# Mutating an antibody against a heavy-metal-associated domain

The target is a heavy-metal-associated domain-containing protein from Desulfovibrionaceae.

Target sequence: MDFTTVAKLRKYLSVKHHIPGRIRITFDKSIMTDPEALALVKSAPAMPDAVTKTSLNIFSKSIVIEYDAKRVPPELLEELINAPSDDAASAVVEKLYSILYGA

Starting antibody, with heavy (HC) and light (LC) chains each numbered sequentially: VH: QVQLVQSGAEVKKPGASVKVSCKASGYTLTGDAINWMRQAPGQGLEWMGWILTKYDLTTYADKFQGRVTFTLDTSISTAYMELSRLRSDDTAVYYCARQVIDDDDDDEPEIWGQGTLVTVSS VL: DVVMTQSPLSLPVTLGQPASISCRSSQSLVNDGGNDSLHWYLQKPGQSPQLLIYEASNRESGVPDRFSGSGSGTDFTLKISRVEAEDVGVYYCMQQEYSPQTFGQGTKLEIK

This is the structural model for those sequences.
Amino acid sequence: MDFTTVAKLRKYLSVKHHIPGRIRITFDKSIMTDPEALALVKSAPAMPDAVTKTSLNIFSKSIVIEYDAKRVPPELLEELINAPSDDAASAVVEKLYSILYGA
Amino acid sequence: QVQLVQSGAEVKKPGASVKVSCKASGYTLTGDAINWMRQAPGQGLEWMGWILTKYDLTTYADKFQGRVTFTLDTSISTAYMELSRLRSDDTAVYYCARQVIDDDDDDEPEIWGQGTLVTVSS
Amino acid sequence: DVVMTQSPLSLPVTLGQPASISCRSSQSLVNDGGNDSLHWYLQKPGQSPQLLIYEASNRESGVPDRFSGSGSGTDFTLKISRVEAEDVGVYYCMQQEYSPQTFGQGTKLEIK
Repeated sequence: MDFTTVAKLRKYLSVKHHIPGRIRITFDKSIMTDPEALALVKSAPAMPDAVTKTSLNIFSKSIVIEYDAKRVPPELLEELINAPSDDAASAVVEKLYSILYGA
Repeated sequence: QVQLVQSGAEVKKPGASVKVSCKASGYTLTGDAINWMRQAPGQGLEWMGWILTKYDLTTYADKFQGRVTFTLDTSISTAYMELSRLRSDDTAVYYCARQVIDDDDDDEPEIWGQGTLVTVSS
Repeated sequence: DVVMTQSPLSLPVTLGQPASISCRSSQSLVNDGGNDSLHWYLQKPGQSPQLLIYEASNRESGVPDRFSGSGSGTDFTLKISRVEAEDVGVYYCMQQEYSPQTFGQGTKLEIK
């Protein structure tokens, strides 16, 4: 998993609404033409158990992710999206990966 | 003209599987989501899930998880829905529907296939 | 699952008269951007469903302006200002906020 590539994708993303266990993220449609995004999705591991549901809203270009807030700290998700640099974001991605997949 | 053309009606016995095709014409299967719905005779619509075609990402409604599989063959612009371990209450018209994510220059409405009747009878 | 309840289930209307269809959801459909994830479809006799209104109040391309949607949260309304013969069919509301996406039972509009 290339954590730097995952971190860079945050440039397409914004948190619209977040409560513990449920986050709505909007995405810029230009992510659909980014070849790094495509390569990352094709290489991604299976959806982790801590993510309980996802819902895509194509009209608002948003995705809602429901997750186990006891396992995934909600503040870590906010920290990822709001990270001031790709290096800071990559460190957060690494922490999230360890939590989600148990590495 | 953009169309979704589905495979023909099928008659199946309980316990069998069915695979319905949904062929896109007039565009390439990228940048959209293909939804699958069904409608039992005389009843309303039921969402089964979707596949995001560019990324080959699937979401299945919990009711169908473990019995349904969505796949793509982009070389022939065709999406597939396979439903296994059929029961008589799976008798329905099955629909595919396209929702476009990237529509900067094309004002294309959401389009649906014509439907595929699947009859499950013992 | 989110339950979508439509009323009336049968709606006979005289040509040229207004029609109104109600949809109520068991949970709020606000998607944080102020746009409710509620959509309206028409299934004309013998046809596949077609999208009319998305996100409660936006008309899909090619849909006549006699169709309008309103409401928010849990209560939504589809209005037809002047019913025409081609408006006959079954109208469905559908929510896309919660997985699984769910439809109302349908409202059959007929010309009396």

Every structure and binding outcome here is a computer prediction, not a measurement.

## Round 1

The first mutations are HC L57A/LC N31D. HC L57 has no steady target contact, while LC N31 rests against target R24. Predicted effect on the antibody's hold: looser.

No reliable pose emerges, so contacts cannot explain the loss. The starting antibody remains the template, the best design so far, on which the next round builds.

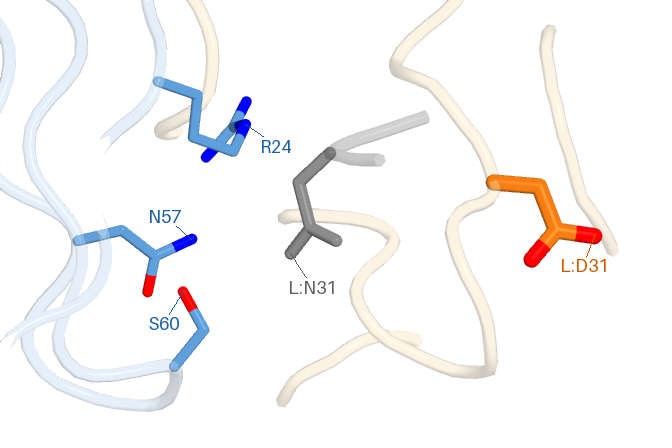
LC N31D, laid onto the earlier pose near target R24, with the old side chain gray, the new orange and target residues blue. Only one of the repeated predictions is pictured each time, with dashes for its possible hydrogen bonds; the text counts only contacts that most of the models share.

## Round 2

LC E97T/Y98F alters CDR-L3, where E97 forms salt bridges with target R22 and R24, and Y98 lies against that same R22. When the pair enters the template, predicted binding declines.

The pose is uncertain, though removing a negative charge beside arginines is a plausible cause. Neither mutation is kept.

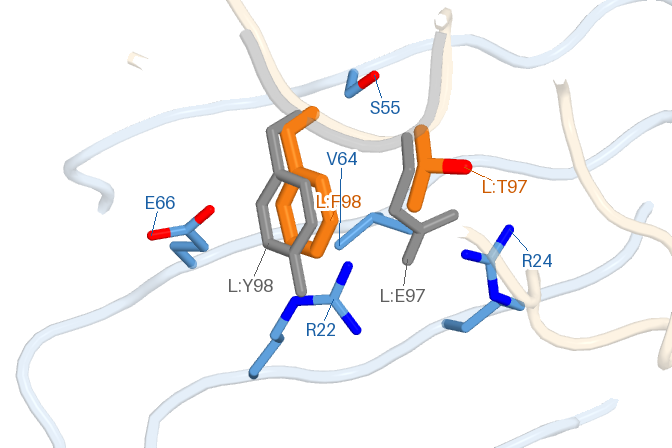
LC E97T/Y98F, laid onto the earlier pose near target R22 and R24.

## Round 3

HC K54V/Q99Y replaces a CDR-H2 lysine that touches target M32 and hydrogen-bonds to its backbone, and a CDR-H3 glutamine lying against target I58. The pair strengthens predicted binding.

HC V54 only grazes target M32 and L38, while HC Y99 keeps the contact with target I58. Less polar side chains may suit these hydrophobic partners, though neither mutation can be credited alone. Both join the template.

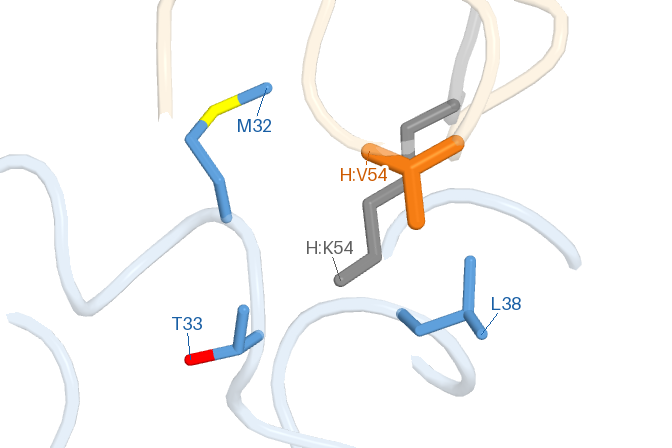
HC K54V beside target M32, T33 and L38.

## Round 4

Next comes HC A33V/Y55F/D103P. HC A33, in CDR-H1, grazes target I58. HC Y55 hydrogen-bonds to the backbone of target I31 and contacts M32, L38 and V41, while the HC D103 backbone bonds to target K29. Predicted effect on the hold: tighter.

HC V33 now meets target L56 and I58, HC F55 keeps target L38 and V41, and HC P103 rests on target T33. Target K29 trades its salt bridge with HC D104 for contact with HC I101 and hydrogen bonds to the HC D102 and D105 backbones. Fuller packing and a resettled CDR-H3 may both contribute. All three mutations carry forward.

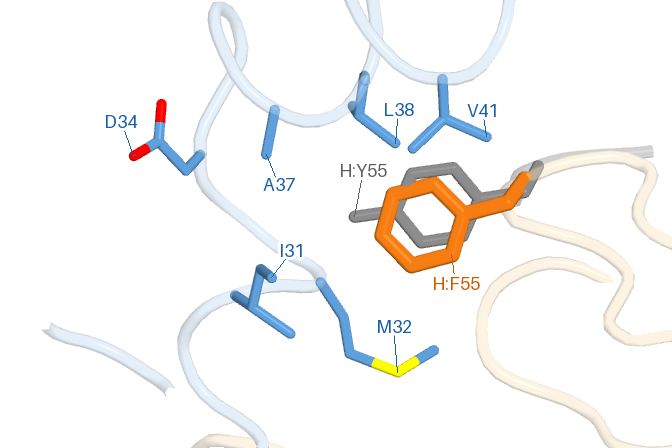
HC Y55F beside target I31, M32, L38 and V41.

## Round 5

HC F55V/D102P replaces the ring against target L38 and V41, and an aspartate whose backbone bonds to target K29. When these enter the template, predicted binding declines.

HC V55 still reaches both partners, plus target K42. However, HC P102 only brushes target K29, which also loses its hydrogen bond to HC D105 and salt bridge to HC D107. Proline here may distort the loop. The template stands.

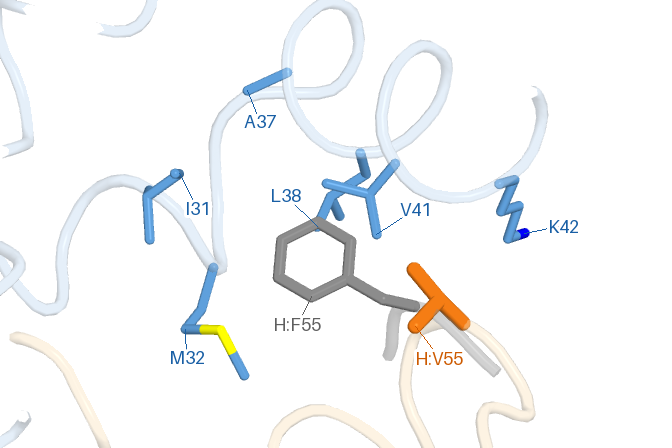
HC F55V beside target L38, V41 and K42.

## Round 6

The mutations are HC Y99F/HC D107E/LC Q101D. In the template, HC Y99 contacts target I58 and F59, HC D107 pairs with target K29 and K61, and LC Q101 grazes target L56. The combination weakens predicted binding.

HC F99 retains only target I58, and the other new residues make no steady contact. Glutamate preserves the charge, so the salt bridges may depend on side-chain length. Nothing is kept.

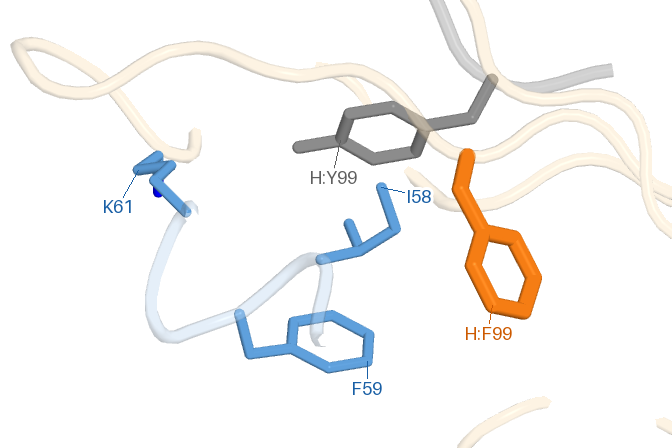
HC Y99F beside target I58, F59 and K61.

## Round 7

HC D105H/D106W changes neighboring CDR-H3 aspartates: the first bonds to target K29 through its backbone, and the second brushes it. Predicted effect on the hold: much looser.

HC W106 lies against target K29 and K61, but HC H105 disengages, HC D102 loses its bond, and HC I101 loses target K29 and I58. A bulkier, less acidic loop probably fits these lysines poorly. The template is unchanged.

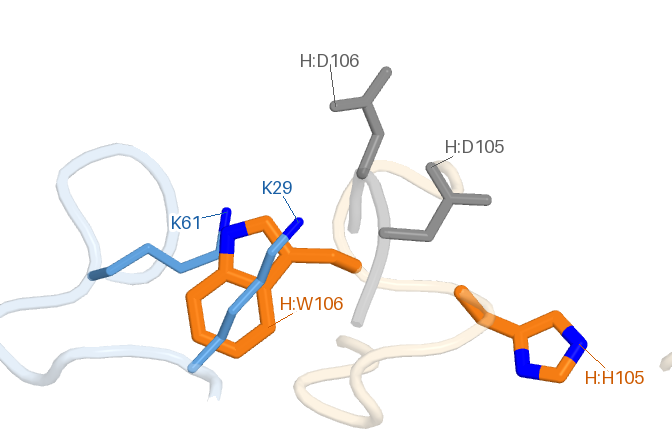
HC D105H/D106W near target K29 and K61, with the old antibody laid onto the new pose.

## Round 8

HC P103H/LC E97V replaces the proline on target T33 and the glutamate that bridges target R22 and R24, with backbone bonds to R22 and S55. With both introduced, predicted binding falls sharply.

As in round 2, a variant lacking LC E97 has no dependable pose. This suggests its charge matters, although neither round isolates it. Both mutations are dropped.

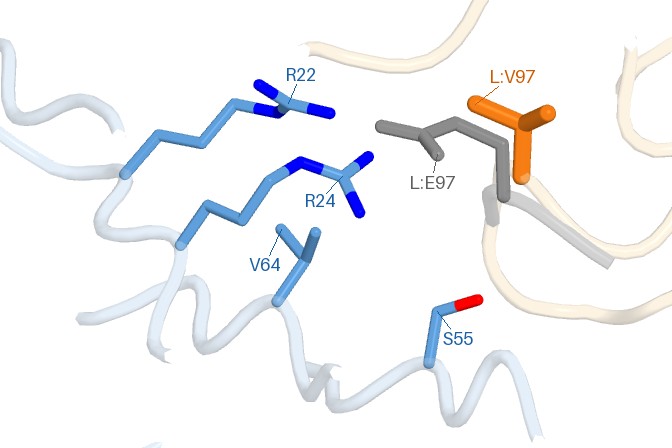
LC E97V beside target R22, R24 and S55.

## Round 9

Next is HC D105Q/LC Y98S/LC S99L. HC D105 bonds to target K29, and LC Y98 contacts target R22. LC S99 touches target K53, bonding through its backbone to target K53 and S55 and through its hydroxyl to the target T54 backbone. The set greatly weakens predicted binding.

HC Q105 disengages, LC S98 merely skims target K53, and LC L99 keeps only the backbone bond to that lysine. The thinned hydrogen-bond network is a likely cause. The template stays.

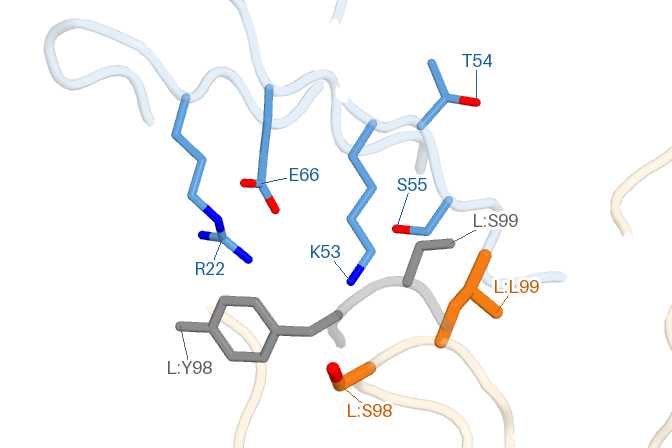
LC Y98S/S99L beside target R22, K53, T54 and S55.

## Round 10

HC I101M/LC Q96N changes an isoleucine nestled among target F27, K29, M32, I58 and K61, and a glutamine against target N57. Predicted effect on the hold: tighter.

Both replacements keep the same partners, and HC F55 gains target A37. Flexible methionine may fit better, but the contacts do not settle the reason. Both mutations enter the template.

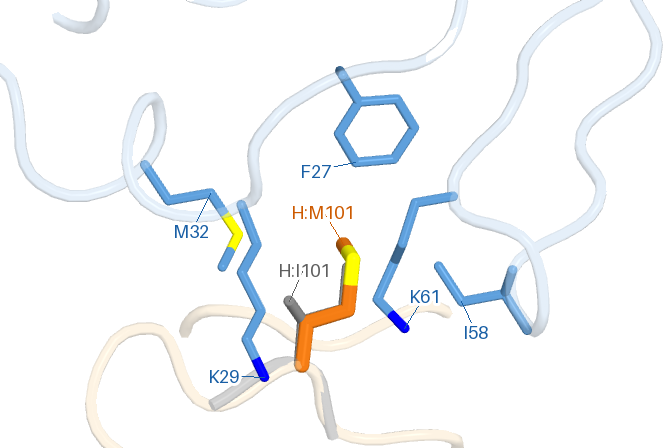
HC I101M among target F27, K29, M32, I58 and K61.

## Round 11

HC G31P/Y99F replaces a CDR-H1 glycine grazing target M32 and the tyrosine on target I58 and F59. When the pair is introduced, predicted binding drops steeply.

HC P31 only skims target M32 and T33. As in round 6, HC F99 loses target F59, and HC D105 and D107 lose lysine contacts. The tyrosine hydroxyl may help position CDR-H3. Neither mutation is retained.

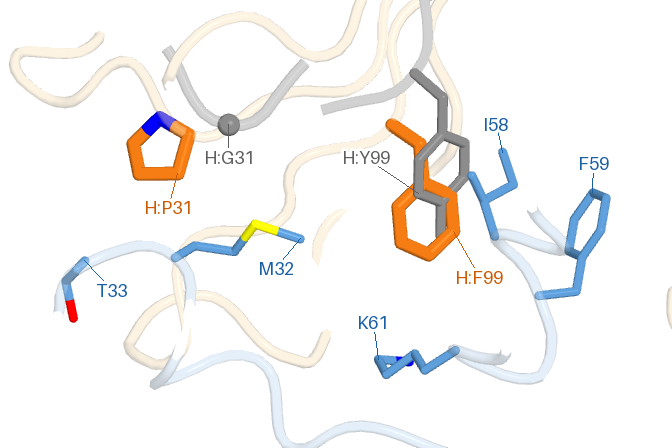
HC G31P/Y99F beside target M32, T33, I58 and F59.

## Round 12

LC V30L/Y98M changes a CDR-L1 valine brushing target R24 and the tyrosine against target R22. The pair weakens predicted binding.

LC L30 makes no steady contact, and LC M98 just grazes target S55. LC D32 gains a hydrogen bond to target H17, but LC E97 and S99 lose theirs to target R22 and T54, suggesting that the tyrosine steadies its neighbors. The template stands.

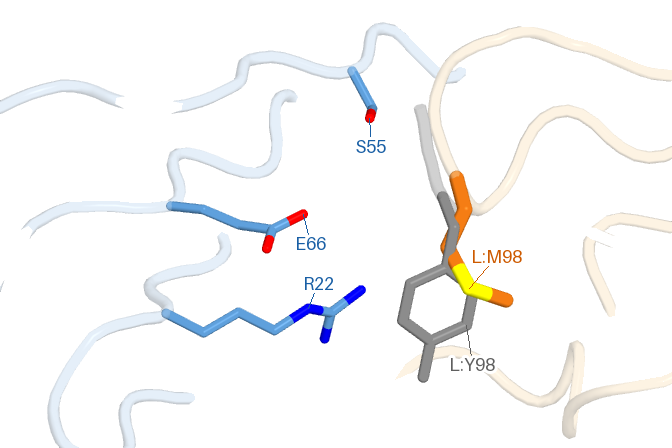
LC Y98M beside target R22, S55 and E66.

## Round 13

HC F55R/LC Y98H replaces the phenylalanine on target M32, A37, L38 and V41, and the tyrosine on target R22. Predicted effect on the hold: far looser.

HC R55 shifts toward target K42, bonding to the V41 and A44 backbones, while LC H98 loses target R22. The new polar bonds probably cannot repay the lost packing. Both mutations are discarded.

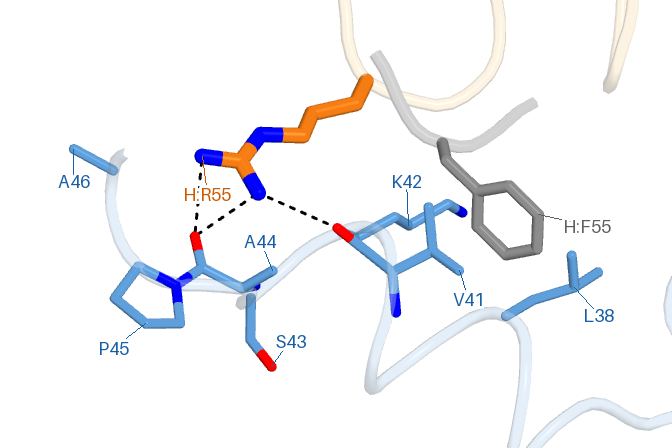
HC F55R beside target L38, V41, K42 and A44.

## Round 14

HC L29I/G31Y alters CDR-H1, where the leucine has no steady target contact and the glycine grazes target M32. When these enter the template, predicted binding improves.

HC I29 stays out of contact, whereas HC Y31 covers target M32 and T33. Target K29 now rests against HC P103 instead of M101. The added ring plausibly fills empty space, though HC I29 could help indirectly. Both carry forward.

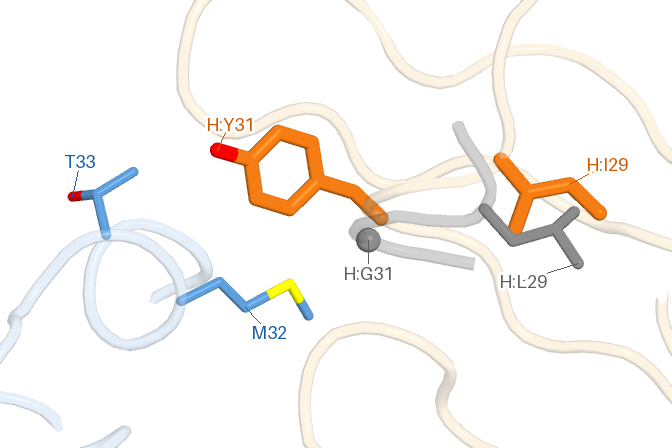
HC L29I/G31Y with target M32 and T33.

## Round 15

HC V54M/LC S99L replaces a valine against target M32 and the serine engaging target K53, T54 and S55. The pair greatly weakens predicted binding.

HC M54 adds target L38, but HC Y31, V33 and F55 each lose some packing. LC L99 touches target S55 without the serine's hydrogen bonds. Crowding, lost bonds or both could be responsible. The template is unchanged.

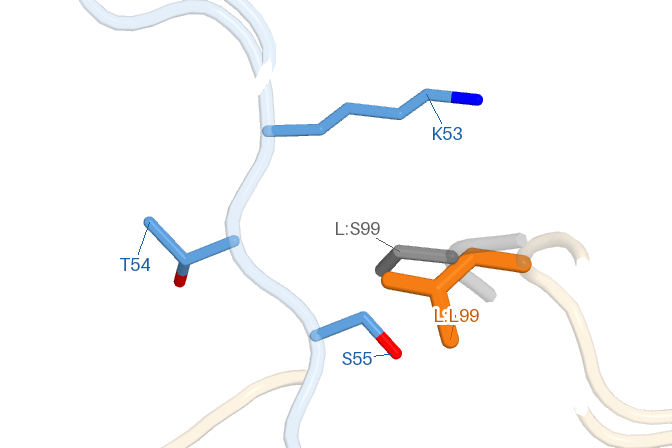
LC S99L beside target K53, T54 and S55.

## Round 16

HC F55Y/D107W changes the ring on target M32, A37, L38 and V41, and the aspartate paired with target K29 and K61. Predicted effect on the hold: much looser.

HC Y55 regains its bond to the target I31 backbone, but HC W107 finds no steady partner. Losing the salt bridges probably contributes. Neither mutation is kept.

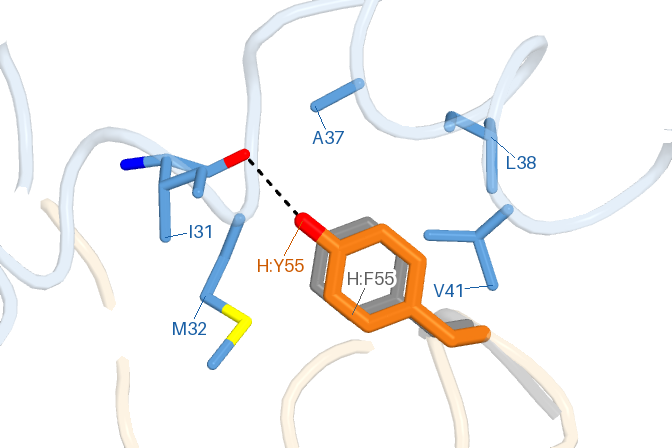
HC F55Y beside target I31, M32, A37, L38 and V41.

## What the predictions favor

The best design comes from round 14 and is predicted to bind far better than the start. It carries HC L29I/G31Y/A33V/K54V/Y55F/Q99Y/I101M/D103P and LC Q96N.

Its sequence: VH: QVQLVQSGAEVKKPGASVKVSCKASGYTITYDVINWMRQAPGQGLEWMGWILTVFDLTTYADKFQGRVTFTLDTSISTAYMELSRLRSDDTAVYYCARYVMDPDDDDEPEIWGQGTLVTVSS VL: DVVMTQSPLSLPVTLGQPASISCRSSQSLVNDGGNDSLHWYLQKPGQSPQLLIYEASNRESGVPDRFSGSGSGTDFTLKISRVEAEDVGVYYCMQNEYSPQTFGQGTKLEIK

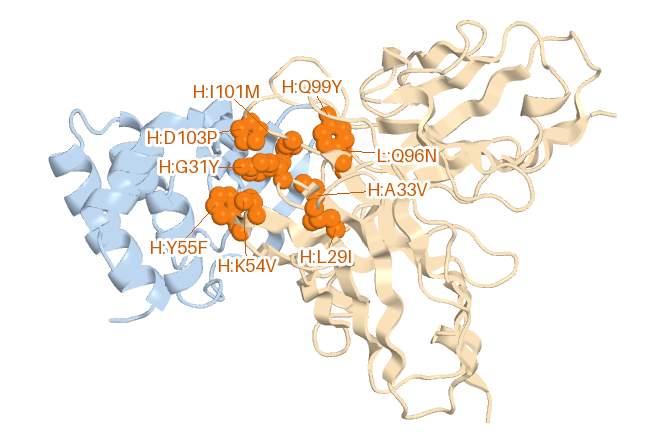
The final complex, with the target pale blue, the antibody pale orange and the mutated side chains as orange spheres.

Because the mutations come in groups, preferences at single positions are inferences. The predictions favor hydrophobic and aromatic cover: HC Y31, V54, F55 and P103 over the helical surface around target M32, and HC V33, W50, Y99 and M101 around target L56 and I58. LC H39, L51 and Y54 flank target F59.

They also favor acids facing the target's basic residues, with HC D107 at target K29 and K61 and LC E97 at target R22 and R24. Beside that glutamate, they prefer tyrosine at LC 98 and a small, hydrogen-bonding serine at LC 99.

They disfavor replacing those acids, removing the HC Y99 hydroxyl, placing a charge at HC 55, or disturbing the CDR-H3 backbone where HC D102 and D105 hold target K29.